# Swapping residues in a nanobody against a DUF5082 domain-containing protein

The target is a DUF5082 domain-containing protein from Lentilactobacillus, and the binder is a nanobody.

Target sequence: MDVTINQKFEALTNELHQTQAELADTRRELDKVKQNAPKSRRSGEWQKLRKEINEYVNSLDGKTAGRTWALIDAINTVIRFHVNIRNVNQINETNIDEARKTFEALKKIV

Starting nanobody, numbered straight along the chain: QVQLQESGGGLVQPGGSLRLSCAASGSISGIPIMGWYRQVPGKERELVATIFPQNFPIFADSARGRFTISRGNAKNTVYLQMNNLKPEDTAVYYCWSLDLSTGLTPTWGQGTQVTVSS

Predicted structure:
């Protein structure tokens, strides 16, 4: 009897679809934030951190093999997950210290 | 706490291939960043490859084009496929895992020896 196997497979399939939907929703939310950016003054904390991330990644010129945007995006994504925010424009005085700690930890593995 | 189990090292001729595996177990709350370092005796450890939760890989120049890194299913396992191996790839390869949802300090494995000898 493979009823339990079928239930487990269906559950895993549902989790995959859920993750894909969440990724698509995150992308749509990012697009909305980009379209409505004027309401977000672009926090000074985020602008300083963004500049530091960009400068760091550009200093790795040979390591990225021309994929600097992909590494920047990966770093930003990890920061968002660690500080539990949906987009980097939500970086502010309350979470900037943890965002910076995350970036420093990521420097050690790039 | 997370524990790492490495496997797949060994002796291989130049031009050969090896596949290293690393399984993370224990208290895992998310999809960790994982990767591999290597160390030749007398030298500092060298980052070989990193794989981010979105399956985005980063490789050292010495590995790019010859090595690939991939993530297994939900068991938090990563693989380092090493092709066209050269004597300079001889080293102890260490797996590491970082789950930023629980901390900023990576966990290290015990290492597995890779020897490329003619």
């Amino acid at each position: 009897m493979d009823v339990t196997i079928n239930q487990k497979f269906e559950a895993l399939t549902n989790e995959l679809h859920q993750t894909q939907a969440e990724l698509a929703d995150t992308r749509r939310e990012l697009d909305k934030v980009k379209q409505n950016a004027p309401k977000s003054r672009r926090s000074g904390e985020w602008q300083k951190l963004r500049k530091e991330i960009n400068e760091y990644v550009n200093s790795l010129d040979g390591k990225t093999a021309g994929r600097t945007w992909a590494l920047i995006d990966a770093i930003n994504t990890v920061i968002r997950f660690h500080v539990n925010i949906r987009n980097v424009n939500q970086i502010n005085e309350t979470n900037i210290d943890e965002a910076r700690k995350t970036f420093e930890a990521l420097k050690k593995i790039v | 706490q997370v524990q790492l189990q490495e496997s797949g090292g060994g002796l291989v001729q130049p031009g050969g291939s090896l596949r290293l595996s690393c399984a993370a177990s224990g208290s895992i709350s998310g999809i960790p960043i994982m990767g591999w370092y290597r160390q030749v005796p007398g030298k500092e450890r060298e980052l070989v490859a990193t794989i981010f939760p979105q399956n985005f890989p980063i490789f050292a120049d010495s590995a790019r084009g010859r090595f690939t890194i991939s993530r297994g299913n939900a068991k938090n396992t990563v693989y380092l496929q090493m092709n066209n191996l050269k004597p300079e790839d001889t080293a102890v390869y260490y797996c590491w895992s970082l789950d930023l949802s629980t901390g900023l300090t990576p966990t290290w494995g015990q290492g597995t020896q890779v020897t490329v000898s003619s």

Nothing here was tested at the bench: the structures and the effects on binding are all model predictions.

## CDR2 and its neighbours

Trial 1 was a single swap in CDR2, I58K. Upon I58K, the complex with the target was predicted to form less readily, so the starting design stayed the current lead. The model couldn't place either version reliably against the target, so there are no contacts to compare. The swap trades an oily side chain for a long, positively charged one, and my inference is that the lost greasy surface hurt.

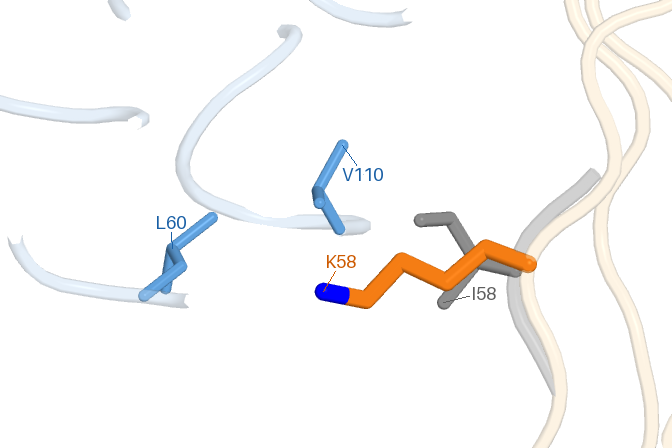
Close-up of I58K, with the old side chain in gray, the new one in orange and the target's Leu60 and Val110 in blue. In every panel, a dashed line is a polar contact in that particular model; the text goes by what most predictions agree on, which may be fewer bonds.

Trial 2 made four swaps at once: I33F in CDR1, plus F56Y, P57G and I58V in CDR2. Introduced into this binder, the set was predicted to be a setback for binding, and it was dropped. Phe33 is bulkier than Ile, Tyr56 adds a hydroxyl, Gly57 loosens the backbone and Val58 is slightly smaller than Ile. Again there was no dependable pose before or after, so the contacts can't say which of the four mattered.

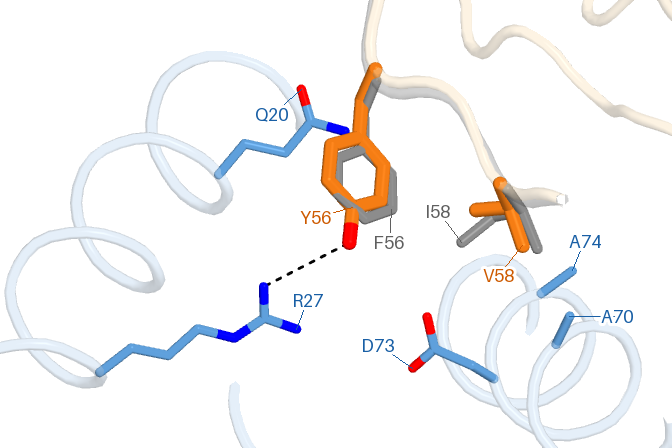
Close-up of F56Y and I58V, with the target's Gln20, Arg27, Ala70, Asp73 and Ala74 drawn.

Trial 3 paired P57E in CDR2 with S101D in CDR3. Think of P57E with S101D as a predicted downgrade to binding; the current lead didn't change. Both swaps put a negative charge where there had been none. Burying charge usually carries a cost, which may be part of the story, but neither residue had a trustworthy position at the interface, so that stays a guess.

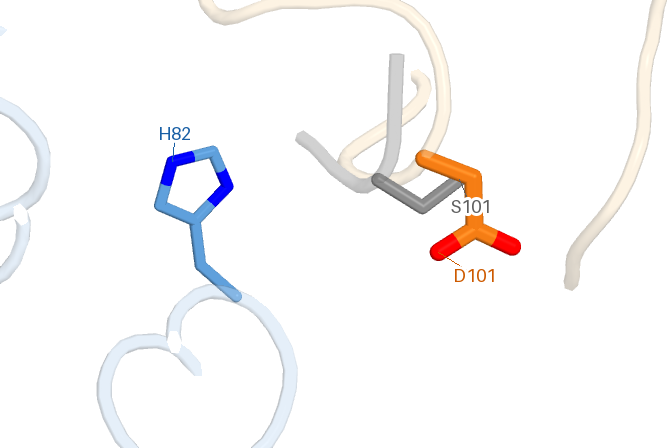
Close-up of S101D, with the target's His82 drawn.

## Residues 58 and 106

Trial 4 went back to residue 58 and added a CDR3 position: I58Y and P106Y. Upon I58Y and P106Y, the complex was predicted to form far more readily, and this pair became the current lead.

It also came with a pose clear enough to read. Tyr58 lay against the target's Lys63, Leu71 and Val110. Tyr106 rested on Ala105 and Ile109 of the target, and its side chain hydrogen-bonded to the backbone of Ala105. A likely reason is that a Tyr ring offers a broad surface for oily neighbours and still carries a polar hydroxyl. The two swaps arrived together, so neither can claim the gain alone.

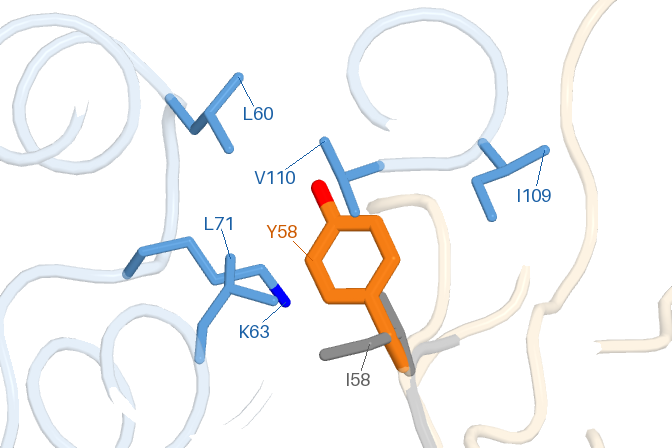
Close-up of I58Y, with the target's Leu60, Lys63, Leu71, Ile109 and Val110 drawn.

Trial 5 made four swaps in that lead: I33A, Q54S, Y58I and Y106P. The last two put back the starting residues. Introduced into this binder, the set was predicted to be a severe setback for binding, and it wasn't kept.

Before the change, Ile33 sat on the target's Val78 and Ile109, Gln54 sat on Thr77, and the two tyrosines held the contacts described above. Afterwards none of the four had a reliable placement. All four new side chains are smaller, so lost contact surface is the probable cause, though the trial can't divide the blame.

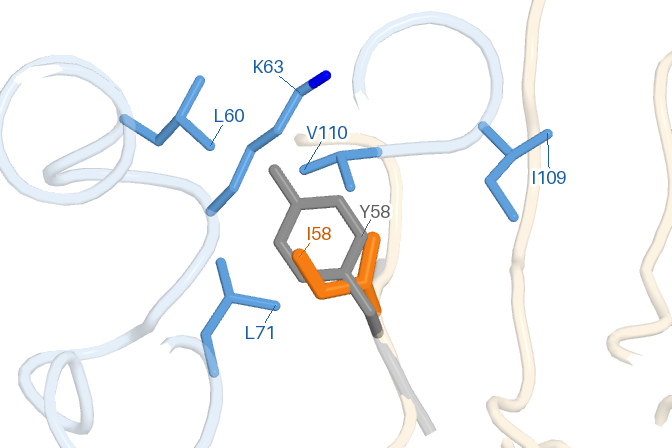
Close-up of Y58I, with the target's Leu60, Lys63, Leu71, Ile109 and Val110 drawn.

## Residues 56, 58 and 104

Trial 6 was F56V, on its own in CDR2. Think of F56V as a neutral edit for binding, as far as the prediction can tell; the current lead stayed put. Phe56 had been resting on the target's Arg67, Ala70 and Leu71. Val56 touched Ala70 and Ala74 instead, while the binder's Arg64 picked up a hydrogen bond to the backbone of the target's Lys63. Val is smaller but still oily, which probably suits a patch containing two alanines.

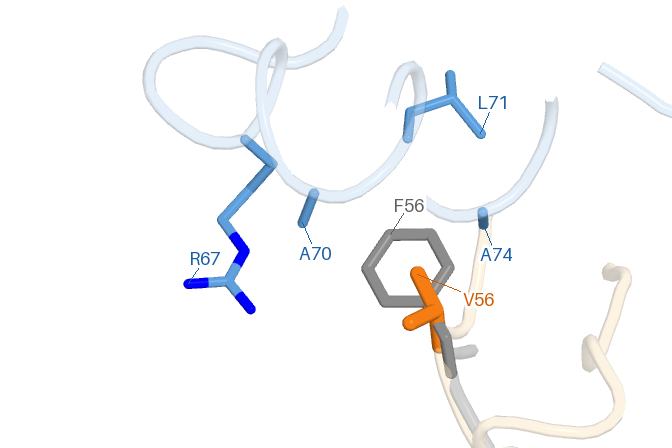
Close-up of F56V, with the target's Arg67, Ala70, Leu71 and Ala74 drawn.

Trial 7 combined Y58S in CDR2 with L104M in CDR3. Upon Y58S and L104M, the complex was predicted to form far less readily, and the pair was set aside. In the lead, Tyr58 covered Lys63, Leu71 and Val110 of the target, and Leu104 nestled against His82, Lys101 and Thr102. Neither replacement had a dependable pose. Ser gives up the whole ring, while Met is still oily and close to Leu in size, so I'd suspect Y58S more. That is only an inference, since the two were never separated.

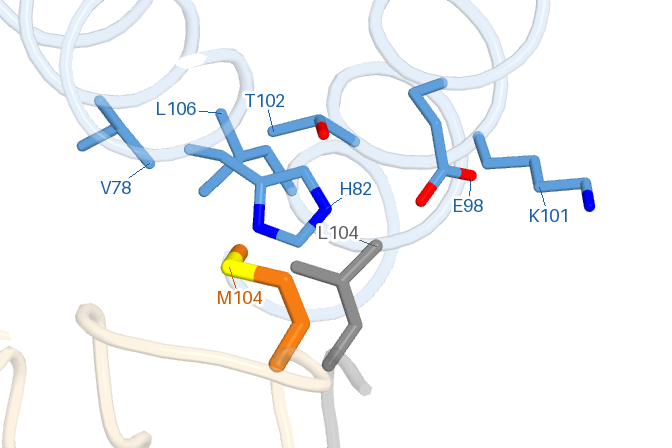
Close-up of L104M, with the target's Val78, His82, Glu98, Lys101, Thr102 and Leu106 drawn.

Trial 8 made four swaps: I33V in CDR1, T50K in CDR2, and T102E and L104Q in CDR3. Introduced into this binder, the set was predicted to be a heavy setback for binding, so the current lead held.

Thr50 had been hydrogen-bonding through its side chain to the backbone of the target's Ile109 and packing on that residue too. Ile33 and Leu104 had their oily contacts, while Thr102 only grazed His82. No reliable contact survived at any of the four positions. The set adds two charges and a polar side chain, a poor match for oily contacts, but which swap did the damage is unknown.

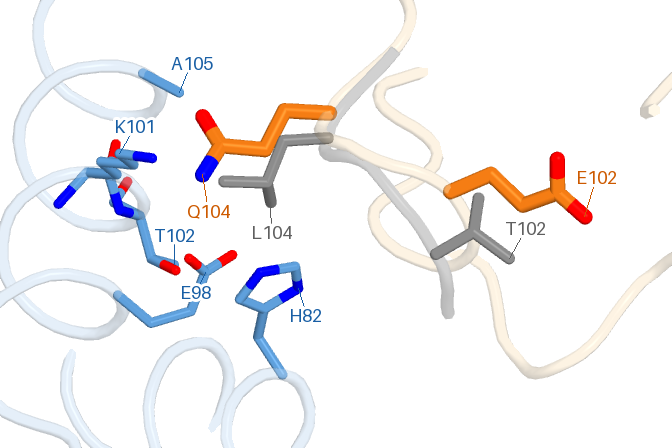
Close-up of L104Q and T102E, with the target's His82, Glu98, Lys101, Thr102 and Ala105 drawn.

## Residues 52, 33, 56 and 104

Trial 9 was F52K, a lone swap in CDR2. Think of F52K as a major predicted downgrade to binding; it went no further. Phe52 had been packed among the target's Leu71, Ala74, Val78 and Val110, all of them oily. Lys52 had no trustworthy position there. The likely reason is simple: a positive charge has nothing to pair with in that company. With only one swap made, the loss belongs to it.

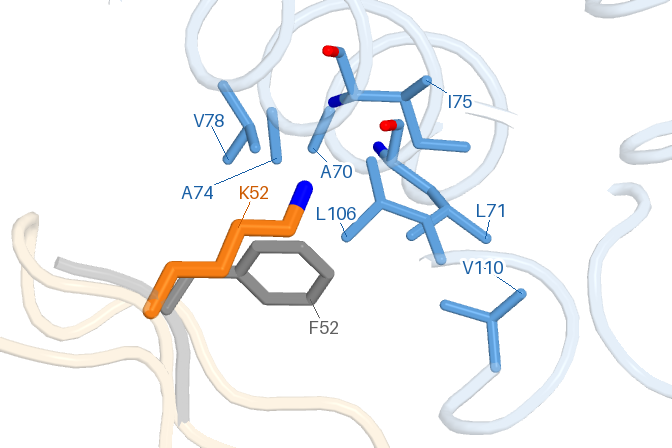
Close-up of F52K, with the target's Ala70, Leu71, Ala74, Ile75, Val78, Leu106 and Val110 drawn.

Trial 10 paired I33L in CDR1 with L104T in CDR3. Upon I33L and L104T, the complex was predicted to form about as readily as before, so the current lead stayed. Leu33 kept Val78 of the target but let go of Ile109. Thr104 kept Lys101 but lost His82 and Thr102. In exchange, the binder's Leu100 now packed on His82 and Thr102, and its Arg64 hydrogen-bonded to the backbone of Gly62. Those new contacts may have offset the lost ones.

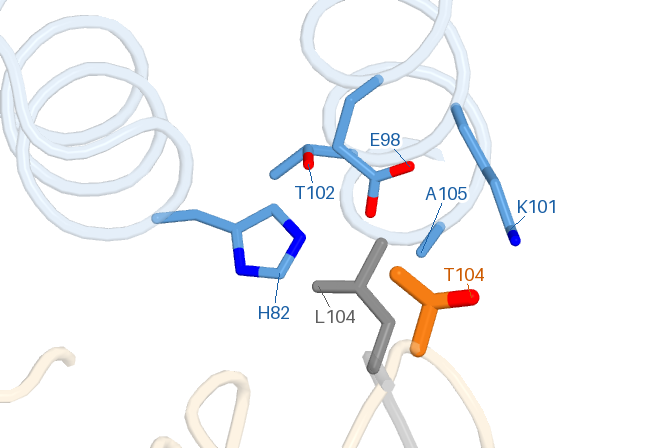
Close-up of L104T, with the target's His82, Glu98, Lys101, Thr102 and Ala105 drawn.

Trial 11 was F56M, alone in CDR2. Introduced into this binder, F56M was predicted to be a neutral change for binding, and it wasn't carried forward. Met56 still packed on the target's Ala70 and Leu71 and gave up only Arg67, while the binder's Arg64 gained a hydrogen bond to the backbone of Lys63. Met is oily like Phe, which probably explains why so little changed.

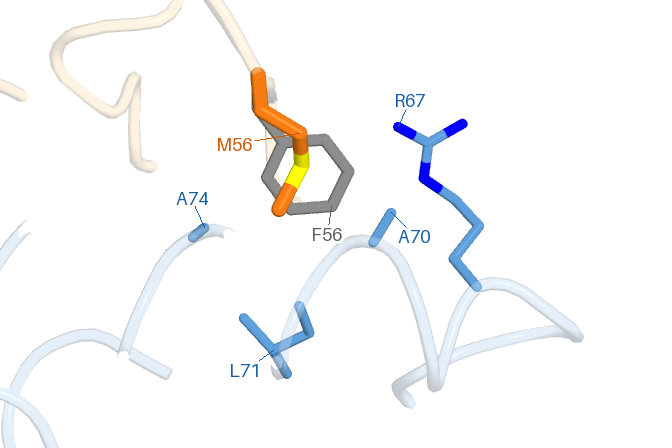
Close-up of F56M, with the target's Arg67, Ala70, Leu71 and Ala74 drawn.

Trial 12 joined F56P in CDR2 with L104Y in CDR3. Think of F56P with L104Y as a steep predicted downgrade to binding; the lead was unchanged. Phe56 and Leu104 both had clear contacts beforehand, and neither replacement had any that could be relied on. Pro stiffens the backbone and Tyr is much larger than Leu, so either could have upset the fit. The trial can't say which did.

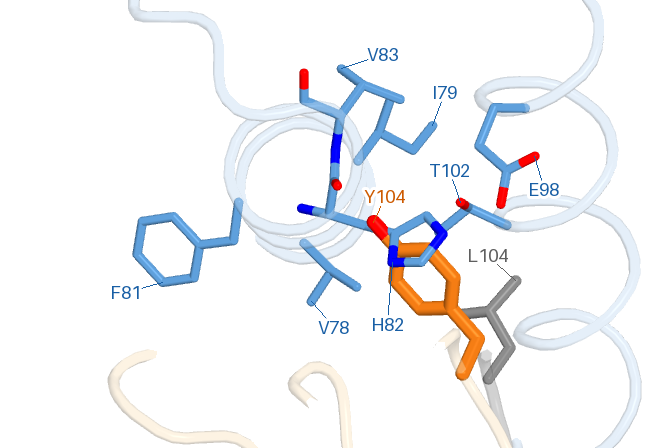
Close-up of L104Y, with the target's Val78, Ile79, Phe81, His82, Val83, Glu98 and Thr102 drawn.

## Residue 100 in CDR3

Trial 13 was L100D. Upon L100D, the complex was predicted to form far less readily, and the swap was rejected. Leu100 had packed on the target's Val78, with its own backbone hydrogen-bonding to His82. Asp100 had no reliable placement. A negative charge is a bad partner for an oily Val, which is the likely reason.

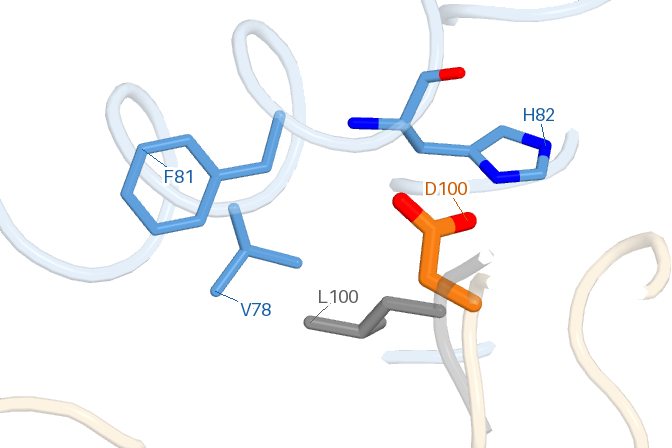
Close-up of L100D, with the target's Val78, Phe81 and His82 drawn.

Trial 14 was L100P, at the same position. Introduced into this binder, L100P was predicted to be an improvement for binding, and it became the current lead. Pro100 packed on Val78, Phe81 and His82 of the target, and the backbone hydrogen bond to His82 remained. Elsewhere, the binder's Phe52 reached Ile109 and Gln54 gained a hydrogen bond to Thr77, while Ile33 lost Ile109. Pro is oily and rigid, so it may hold this part of the loop in a good shape for binding.

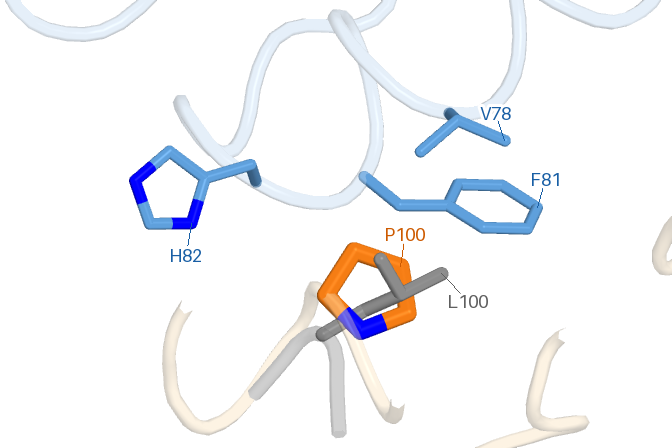
Close-up of L100P, with the target's Val78, Phe81 and His82 drawn.

## CDR1, with residues 56 and 102

Trial 15 was P32A in CDR1. Think of P32A as a neutral edit for binding by the model's estimate; the lead stayed as it was. Residue 32 had no lasting contact with the target as Pro or as Ala, which fits the flat result. Some contacts shifted around it: Ile31 gained Phe81, Ile33 regained Ile109 and Asp61 gained Lys63, while Gln54 lost Thr77 and Pro100 lost Phe81.

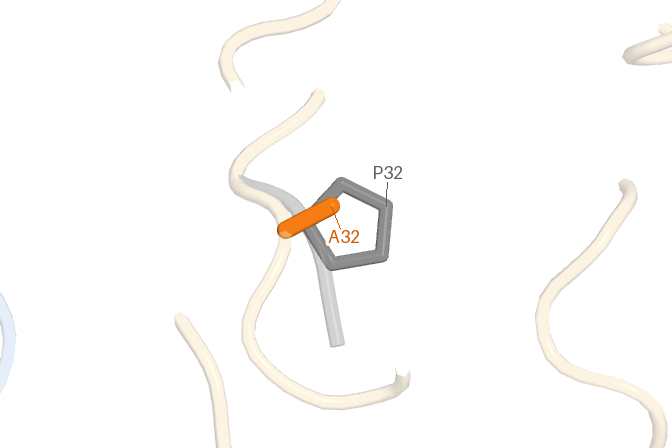
Close-up of P32A, where no target residue lies close enough to be drawn.

Trial 16 made four swaps: I31F and I33V in CDR1, F56V in CDR2 and T102R in CDR3. Upon these four swaps, the complex was predicted to form more readily, and the set was carried forward as the current lead.

Phe31 only brushed the target's Phe81, Val33 kept Val78, and Arg102 made no lasting contact. Val56 exchanged Arg67 and Leu71 for Ala74 while keeping Ala70. Nearby, the binder's Phe52 gained Ile75 and Tyr58 gained Leu60. Perhaps the smaller Val56 let its neighbours settle closer, but F56V alone had looked neutral in an earlier lead, so the credit stays with the group.

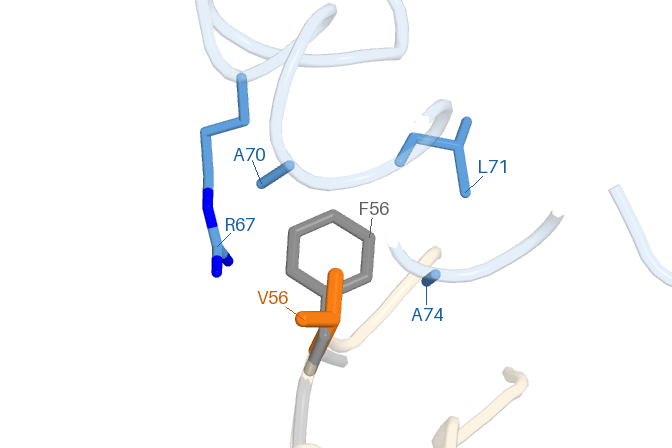
Close-up of F56V, with the target's Arg67, Ala70, Leu71 and Ala74 drawn.

That was the last trial, so its design is the overall best, predicted to bind far better than the starting one.

Final nanobody: QVQLQESGGGLVQPGGSLRLSCAASGSISGFPVMGWYRQVPGKERELVATIFPQNVPYFADSARGRFTISRGNAKNTVYLQMNNLKPEDTAVYYCWSLDPSRGLTYTWGQGTQVTVSS

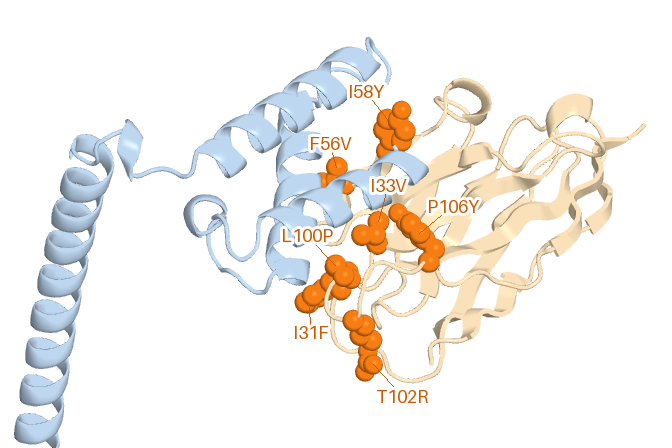
The whole final complex, with the target in pale blue, the binder in pale orange and the side chains that differ from the start as orange spheres.

## What this target wants from a binder

The predictions favor an oily, partly aromatic surface laid against the target's helices, with a few hydrogen bonds around it.

Residue 52 is the clearest case in CDR2: keep Phe there, since Lys alone was enough to ruin the predicted complex. Residue 100 in CDR3 is nearly as clear. Pro was favored over Leu, and Asp was strongly disfavored, each as a single swap.

Tyr looks best at 58 and 106, where it pairs ring contacts with, at 106, a hydrogen bond to the backbone of Ala105. The support is strong but shared, because the two came in together, and the later losses of Tyr also came in groups.

Residue 56 is more forgiving. Phe, Val and Met were predicted to be about equal when swapped singly, so an oily side chain seems to matter more than its exact size. Pro appeared there only in a failed pair. Residue 33 seems to accept Ile, Leu or Val, though the alternatives were only tried in company.

At 104, Leu is the safe choice. Thr was tolerated alongside I33L, while Met, Gln and Tyr appeared only in sets that did badly. Thr50 and Gln54 are worth keeping for their hydrogen bonds to the backbone of Ile109 and to Thr77, though neither was tested alone.

What to avoid is charge facing the oily patch, as F52K and L100D showed most plainly. Residue 32 has no lasting contact with the target, so changes there are expected to matter little.